The target is the bifunctional inhibitor/plant lipid transfer protein/seed storage helical domain-containing protein from Pentapetalae.

Target sequence: MMVVVLGVCEVRMASAAVSAAKCKEERRLGINACKAVVYGKSPTPACCHRVRVTHLQCLCSVITPKLAALVDVNRMIKLVKGCGRKLPRHYKCGSITIP

Starting minibinder: DEDLLDEILKEFDNHINEEVQDKLLDVFIAYKKDPELGNKAAFEEAFSEKLEGEDVEFDFELFFDFLSEMKSKGTMGLAVFLLILFLSSVSSQ

In silico complex, binder last:
């Protein structure tokens, strides 16, 4: 019999991953709250709330090379920072890297 | 017409899968890179060619209007990103 430190391992593994269902819900909430920004409007308070609380891995996992070719990284960073969220420098977010 | 994104999302709810999504990304990339696709007739031809063989019928004019509007706002990258987030939220893939 091995592996009996389940509490520590479980906590560490839970803090390292967000479930697919949680990510799907976070993405849905972000889309619904942030539509205005694609029309050139400033983010609403609800949009900025989603920007601050959404797990980066839930957004970064969808950024493939094709999507990265379409994304303006600097504009996205400006949106995120303008909502009061700090971004890790040099963080690899799918196929883009946060400068 | 601030609901173009909602109209596009309704198109996806009806007939979308990973293969169609990938082909649509190819259309968006072509639109961004090729100034001639700013012409609606040229866009229609490229759209039809990229989606050839798919058993779906998308309103290419809706996509053209969407891309044109977002490009004029300088937000095309954000708009496509939100679109892909939507697709990932419904497909679970």
């Amino acid at each position: 019999m091995m592996v009996v430190v389940l509490g520590v391992c479980e906590v560490r593994m839970a803090s390292a991953a967000v479930s697919a269902a949680k990510c799907k819900e976070e993405r849905r909430l972000g889309i619904n709250a942030c539509k205005a920004v694609v029309y050139g409007k400033s983010p609403t308070p609800a949009c900025c709330h989603r920007v601050r609380v959404t797990h980066l891995q839930c957004l970064c996992s969808v950024i493939t090379p094709k999507l990265a070719a379409l994304v303006d990284v600097n504009r996205m960073i400006k949106l995120v920072k303008g909502c009061g969220r700090k971004l890790p420098r040099h963080y690899k977010c799918g196929s883009i890297t946060i400068p | 017409d601030e609901d173009l994104l909602d109209e596009i999302l309704k198109e996806f709810d009806n007939h979308i899968n990973e293969e169609v999504q990938d082909k649509l990304l190819d259309v968006f990339i072509a639109y961004k890179k090729d100034p001639e696709l700013g012409n609606k007739a040229a866009f229609e031809e490229a759209f039809s060619e990229k989606l050839e063989g798919e058993d779906v019928e998308f309103d290419f004019e809706l996509f053209f209007d969407f891309l044109s509007e977002m490009k004029s706002k300088g937000t095309m990258g954000l708009a496509v990103f939100l679109l892909i987030l939507f697709l990932s939220s419904v497909s679970s893939q």

All structures and binding outcomes here are computed predictions, and none has been measured.

## Candidate 1

The mutations D1->S/V90->I rank better than the start and give the new working design. Binder position 1 only grazes target Y39 before and after, and position 90 makes no lasting contact. Elsewhere, binder S91 gains a backbone hydrogen bond to target K24, while binder L5 stops packing against Y39. These contacts do not clearly explain the gain.

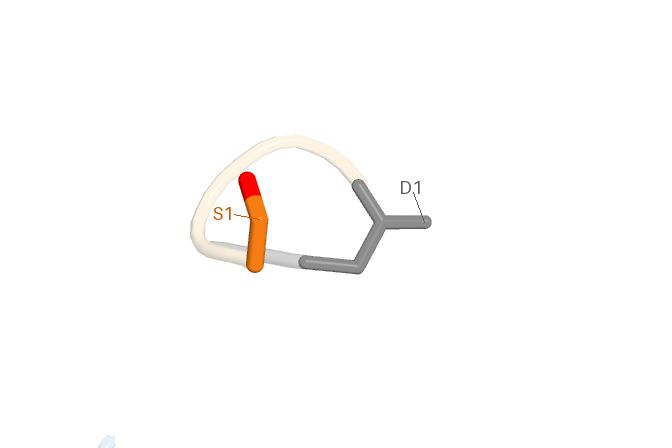
D1->S is shown with no target residue near enough to draw; close-ups colour old side chains gray, new ones orange and target residues blue. The close-ups each come from a single predicted structure, whose polar contacts are dashed; only those that persist from model to model count as bonds in the text.

## Candidate 2

L85->F/S88->W is predicted to be deleterious. F85 keeps the leucine's target partners, R27, I31, L59 and V62, while position 88 moves from R27 to V62. Two bulky rings on neighbouring helical turns may crowd this patch.

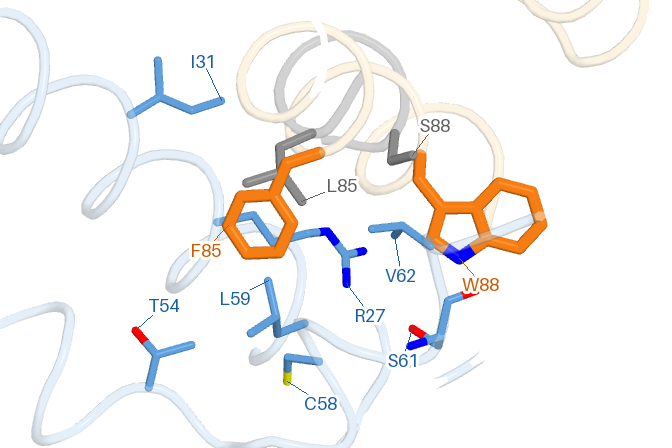
L85->F/S88->W is shown with target residues including R27, I31, L59 and V62.

## Candidate 3

With L9->M/I84->V, the design ranks far better. L9 only brushes target K35, whereas M9 packs against target I31, plausibly extending the hydrophobic interface with its flexible chain. The smaller V84 retains target V62 and L67, and binder L82 shifts from target V38 to K35. Neither mutation is tested alone, and both join the working design.

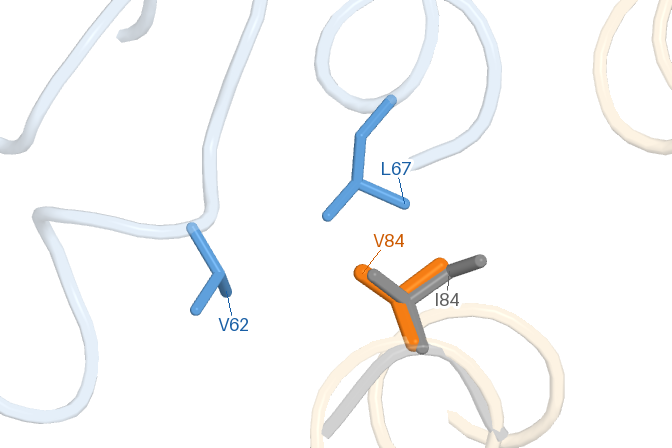
I84->V appears beside target V62 and L67.

## Candidate 4

E69->K/M76->F ranks worse than the working design. Both positions go from little or no contact to packing, K69 against target Y39 and F76 against target L70. However, binder F81 loses target V62, so the added contacts may come at the expense of existing ones.

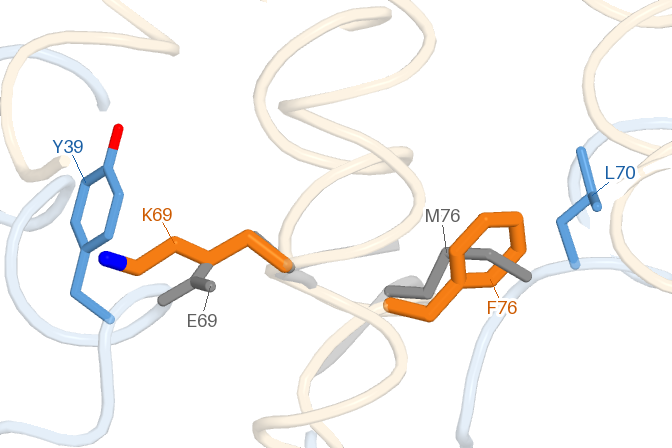
E69->K/M76->F is drawn with target Y39 and L70.

## Candidate 5

The prediction for K32->R/E44->K is deleterious. Arginine still rests against target L70, but its hydrogen bond goes to the backbone of L70 instead of A69. Lysine's shorter reach may fit better, although the charge reversal at position 44, which has no stable target contact, could also matter.

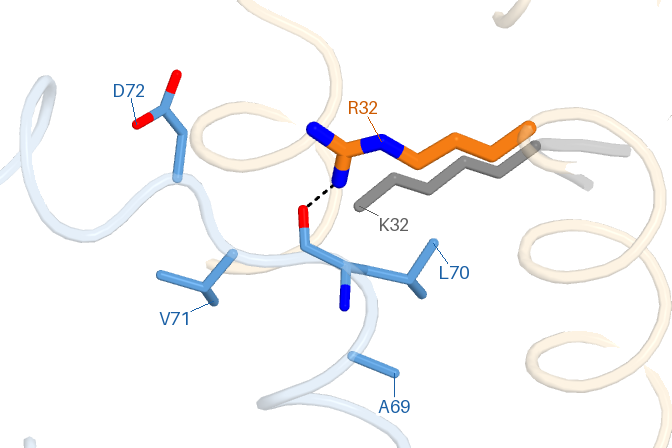
K32->R is shown with target A69, L70, V71 and D72.

## Candidate 6

L4->M/L78->I ranks worse. Position 4 keeps its backbone hydrogen bond to target Y39. Position 78 keeps target V37 but trades V38 for target M76, and binder F81 loses target V62. Isoleucine branches nearer the backbone than leucine, which may alter how this helix sits.

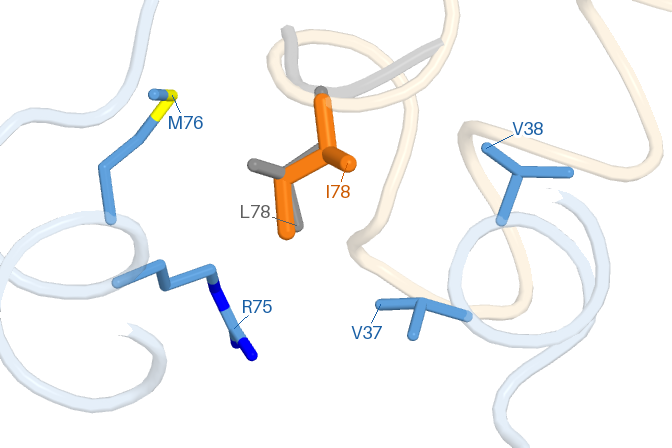
L78->I appears among target V37, V38, R75 and M76.

## Candidate 7

D6->A/F28->E is predicted to be strongly deleterious. The binder cannot be placed reliably, so its new contacts are unknown. In the working design, D6 forms a salt bridge with target K35 and F28 lies against target L70. Removing a charge pair while putting a carboxylate beside leucine could undermine both sites.

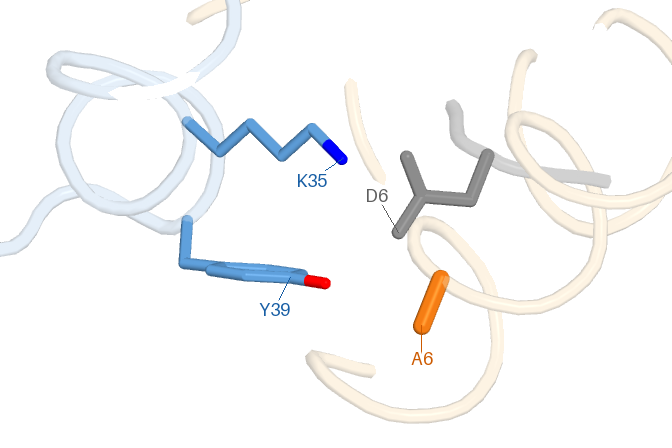
D6->A is drawn with target K35 and Y39.

## Candidate 8

After L4->I/T75->V, the design ranks worse. I4 preserves the backbone hydrogen bond to target Y39. Valine resembles threonine in shape and still touches target V38, but lacks the hydroxyl that bonds to its backbone. That loss is a plausible cause, though binder F81 also leaves target V62.

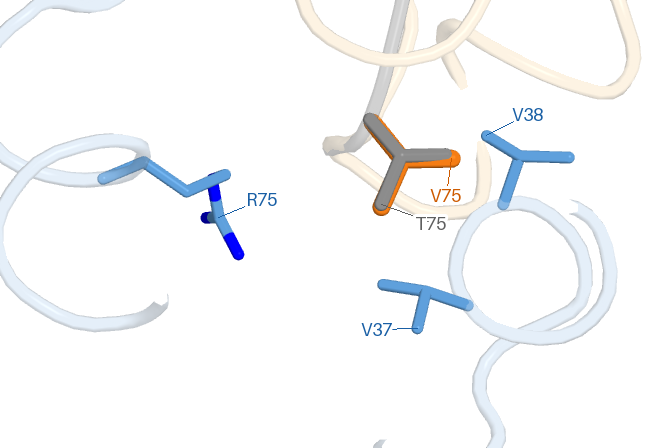
T75->V is shown near target V37, V38 and R75.

## Candidate 9

K32->R/K40->E ranks far worse. R32 again moves its hydrogen bond from target A69 to L70, and binder F81 loses target L59 and V62. Position 40 has no lasting target contact with either charge. The larger drop than in candidate 5 suggests that the mutation accompanying R32 matters indirectly.

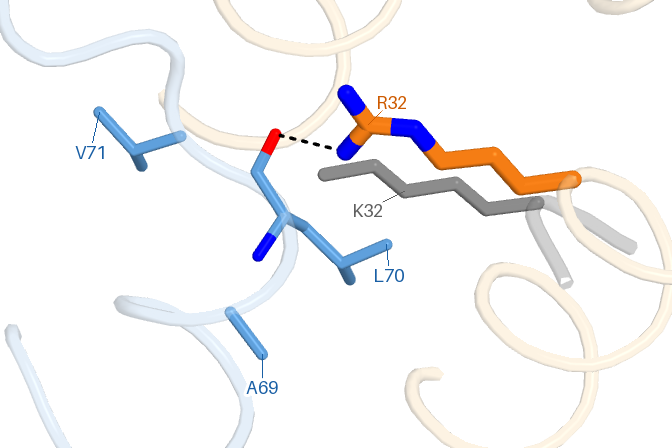
K32->R appears beside target A69, L70 and V71.

## Candidate 10

A deleterious effect is predicted for I29->K/L82->M. I29 spans target K66, A69 and L70, whereas K29 only skims L70 and may be repelled by K66. M82 adds target I31, C34 and V38 to the leucine's contact with K35, but this wider reach does not rescue the pair.

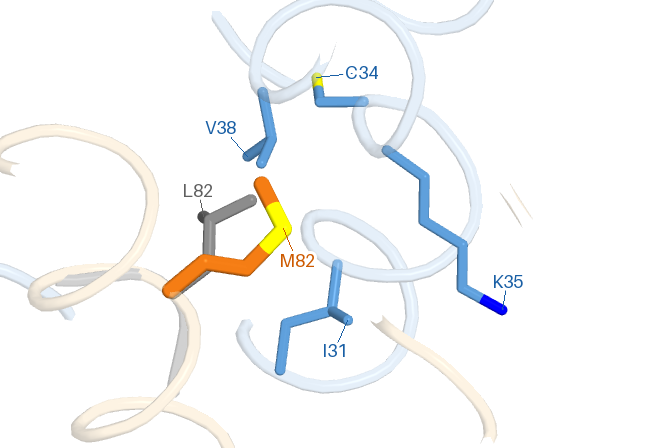
L82->M is drawn with target I31, C34, K35 and V38.

## Candidate 11

The pair K32->Y/L85->M ranks far worse. Tyrosine stays against target L70 but loses the hydrogen bond to A69, and M85 gives up target V62. Binder F28 also leaves L70, so the cost may combine lost polar and hydrophobic contacts.

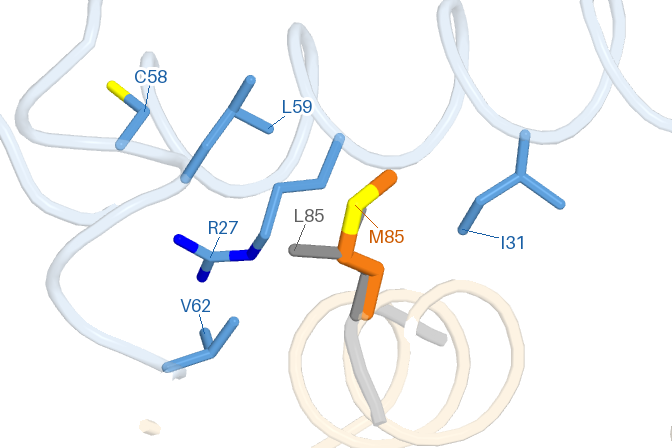
L85->M is shown among target R27, I31, C58, L59 and V62.

## Candidate 12

L4->V/I29->V is predicted to be deleterious. V4 loses the backbone hydrogen bond to target Y39. V29, a carbon smaller than isoleucine, keeps target L70 but loses K66 and A69. Together with candidate 10, this suggests that position 29 needs both length and hydrophobicity.

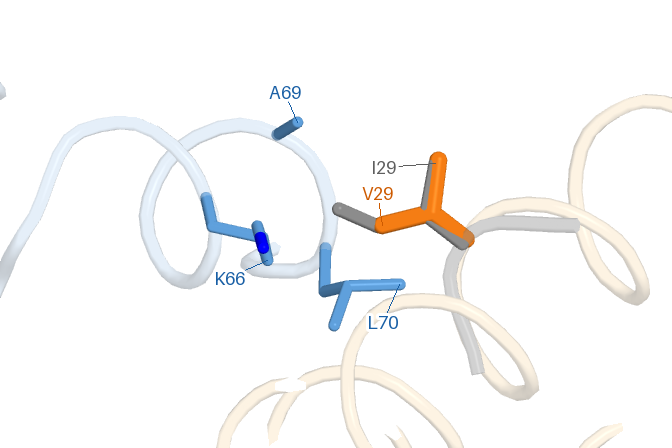
I29->V appears with target K66, A69 and L70.

## Candidate 13

With F28->M/G77->L, the design ranks far worse. M28 hardly reaches target L70, where the ring packs. L77 presses against target L70, V71 and D72, which glycine only brushes, while binder F81 loses target L59 and V62. The added bulk may wedge the helix out of position.

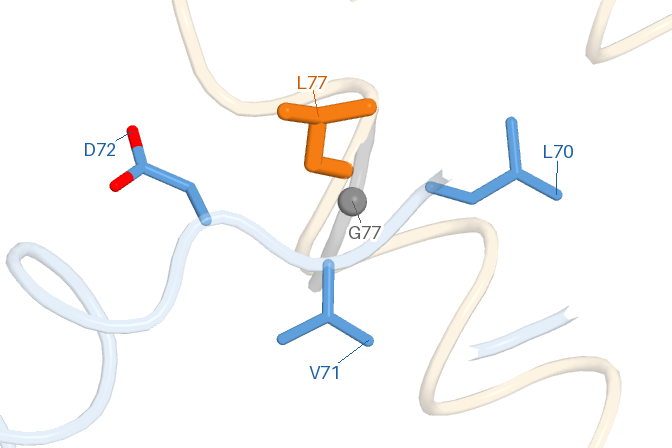
G77->L is drawn beside target L70, V71 and D72.

## Candidate 14

The prediction for K73->Y/L85->D is strongly deleterious. Y73 keeps target Y39 and adds G40. D85 gains target K24 and a salt bridge to R27, but abandons I31, L59 and V62. The charge pair probably cannot replace that hydrophobic packing.

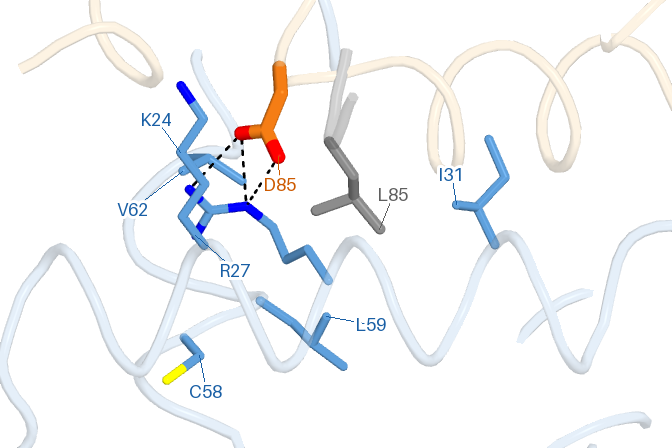
L85->D is shown with target residues including K24, R27, I31, L59 and V62.

## Candidate 15

L5->F/F81->W ranks far worse. F5 adds packing against target K35 and Y39. W81 keeps target L59, I63 and M76 and hydrogen-bonds to the L59 backbone, but loses V62 and L67. The larger, partly polar indole may suit this hydrophobic pocket less well.

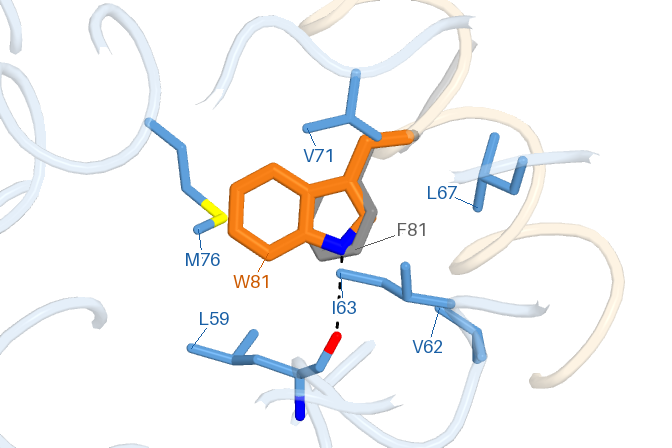
F81->W appears among target L59, V62, I63, L67, V71 and M76.

## Candidate 16

L4->A/K73->T is predicted to be deleterious. A4 retains the backbone hydrogen bond to target Y39. K73 packs against that tyrosine, whereas T73 only grazes it and target V38 and R75, probably because threonine is too short.

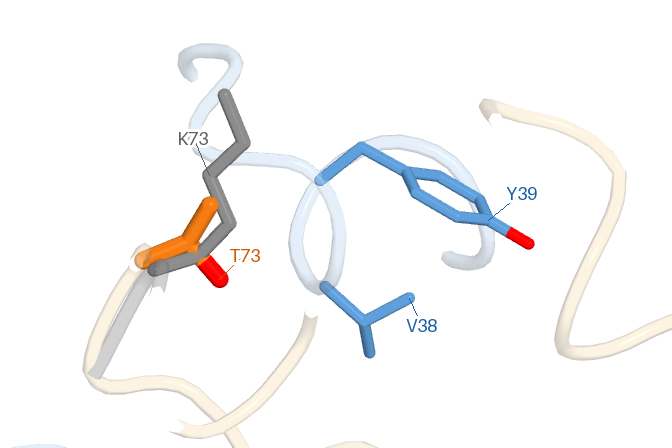
K73->T is drawn with target V38 and Y39.

## The final design

The best design is candidate 3, which carries D1->S/L9->M/I84->V/V90->I and ranks far better than the start, with a confidently predicted interface.

Final sequence: SEDLLDEIMKEFDNHINEEVQDKLLDVFIAYKKDPELGNKAAFEEAFSEKLEGEDVEFDFELFFDFLSEMKSKGTMGLAVFLLVLFLSSISSQ

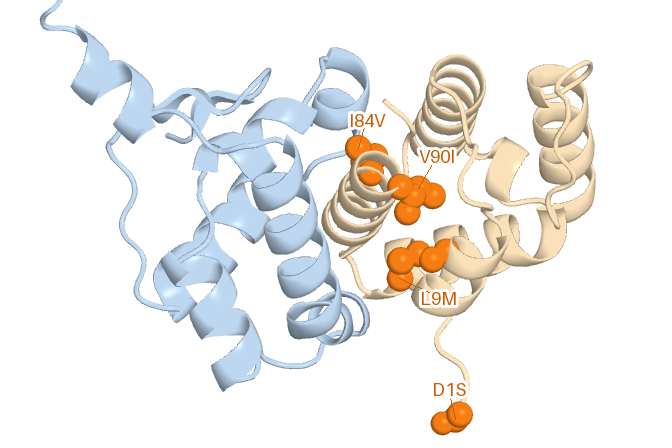
The final complex shows the target in pale blue and the binder in pale orange, with side chains that differ from the start as orange spheres.

## What the target wants

Because mutations come in pairs, preferences at single positions are inferences. The predictions favor a hydrophobic centre on the binder's last helix: F81 against target L59, V62, I63, L67 and M76, a compact valine at 84 against V62 and L67, and leucine at 85 against R27, I31, L59 and V62. Binder M9 extends this surface over target I31.

On one flank, they favor binder F28 and I29 against target L70, binder K32 bonding to the target A69 backbone, and acidic binder D22 and D26 pairing with target K66. On the other, binder D6 pairs with target K35, binder T75 offers a hydroxyl to the target V38 backbone, binder L78 covers target V37 and V38, and the long binder M70 and K73 meet target Y39.

The predictions disfavor designs with charge at binder positions 28, 29 or 85, shorter side chains at 29 or 73, or extra bulk at 77, 81, 85 or 88, even when those designs gain new contacts.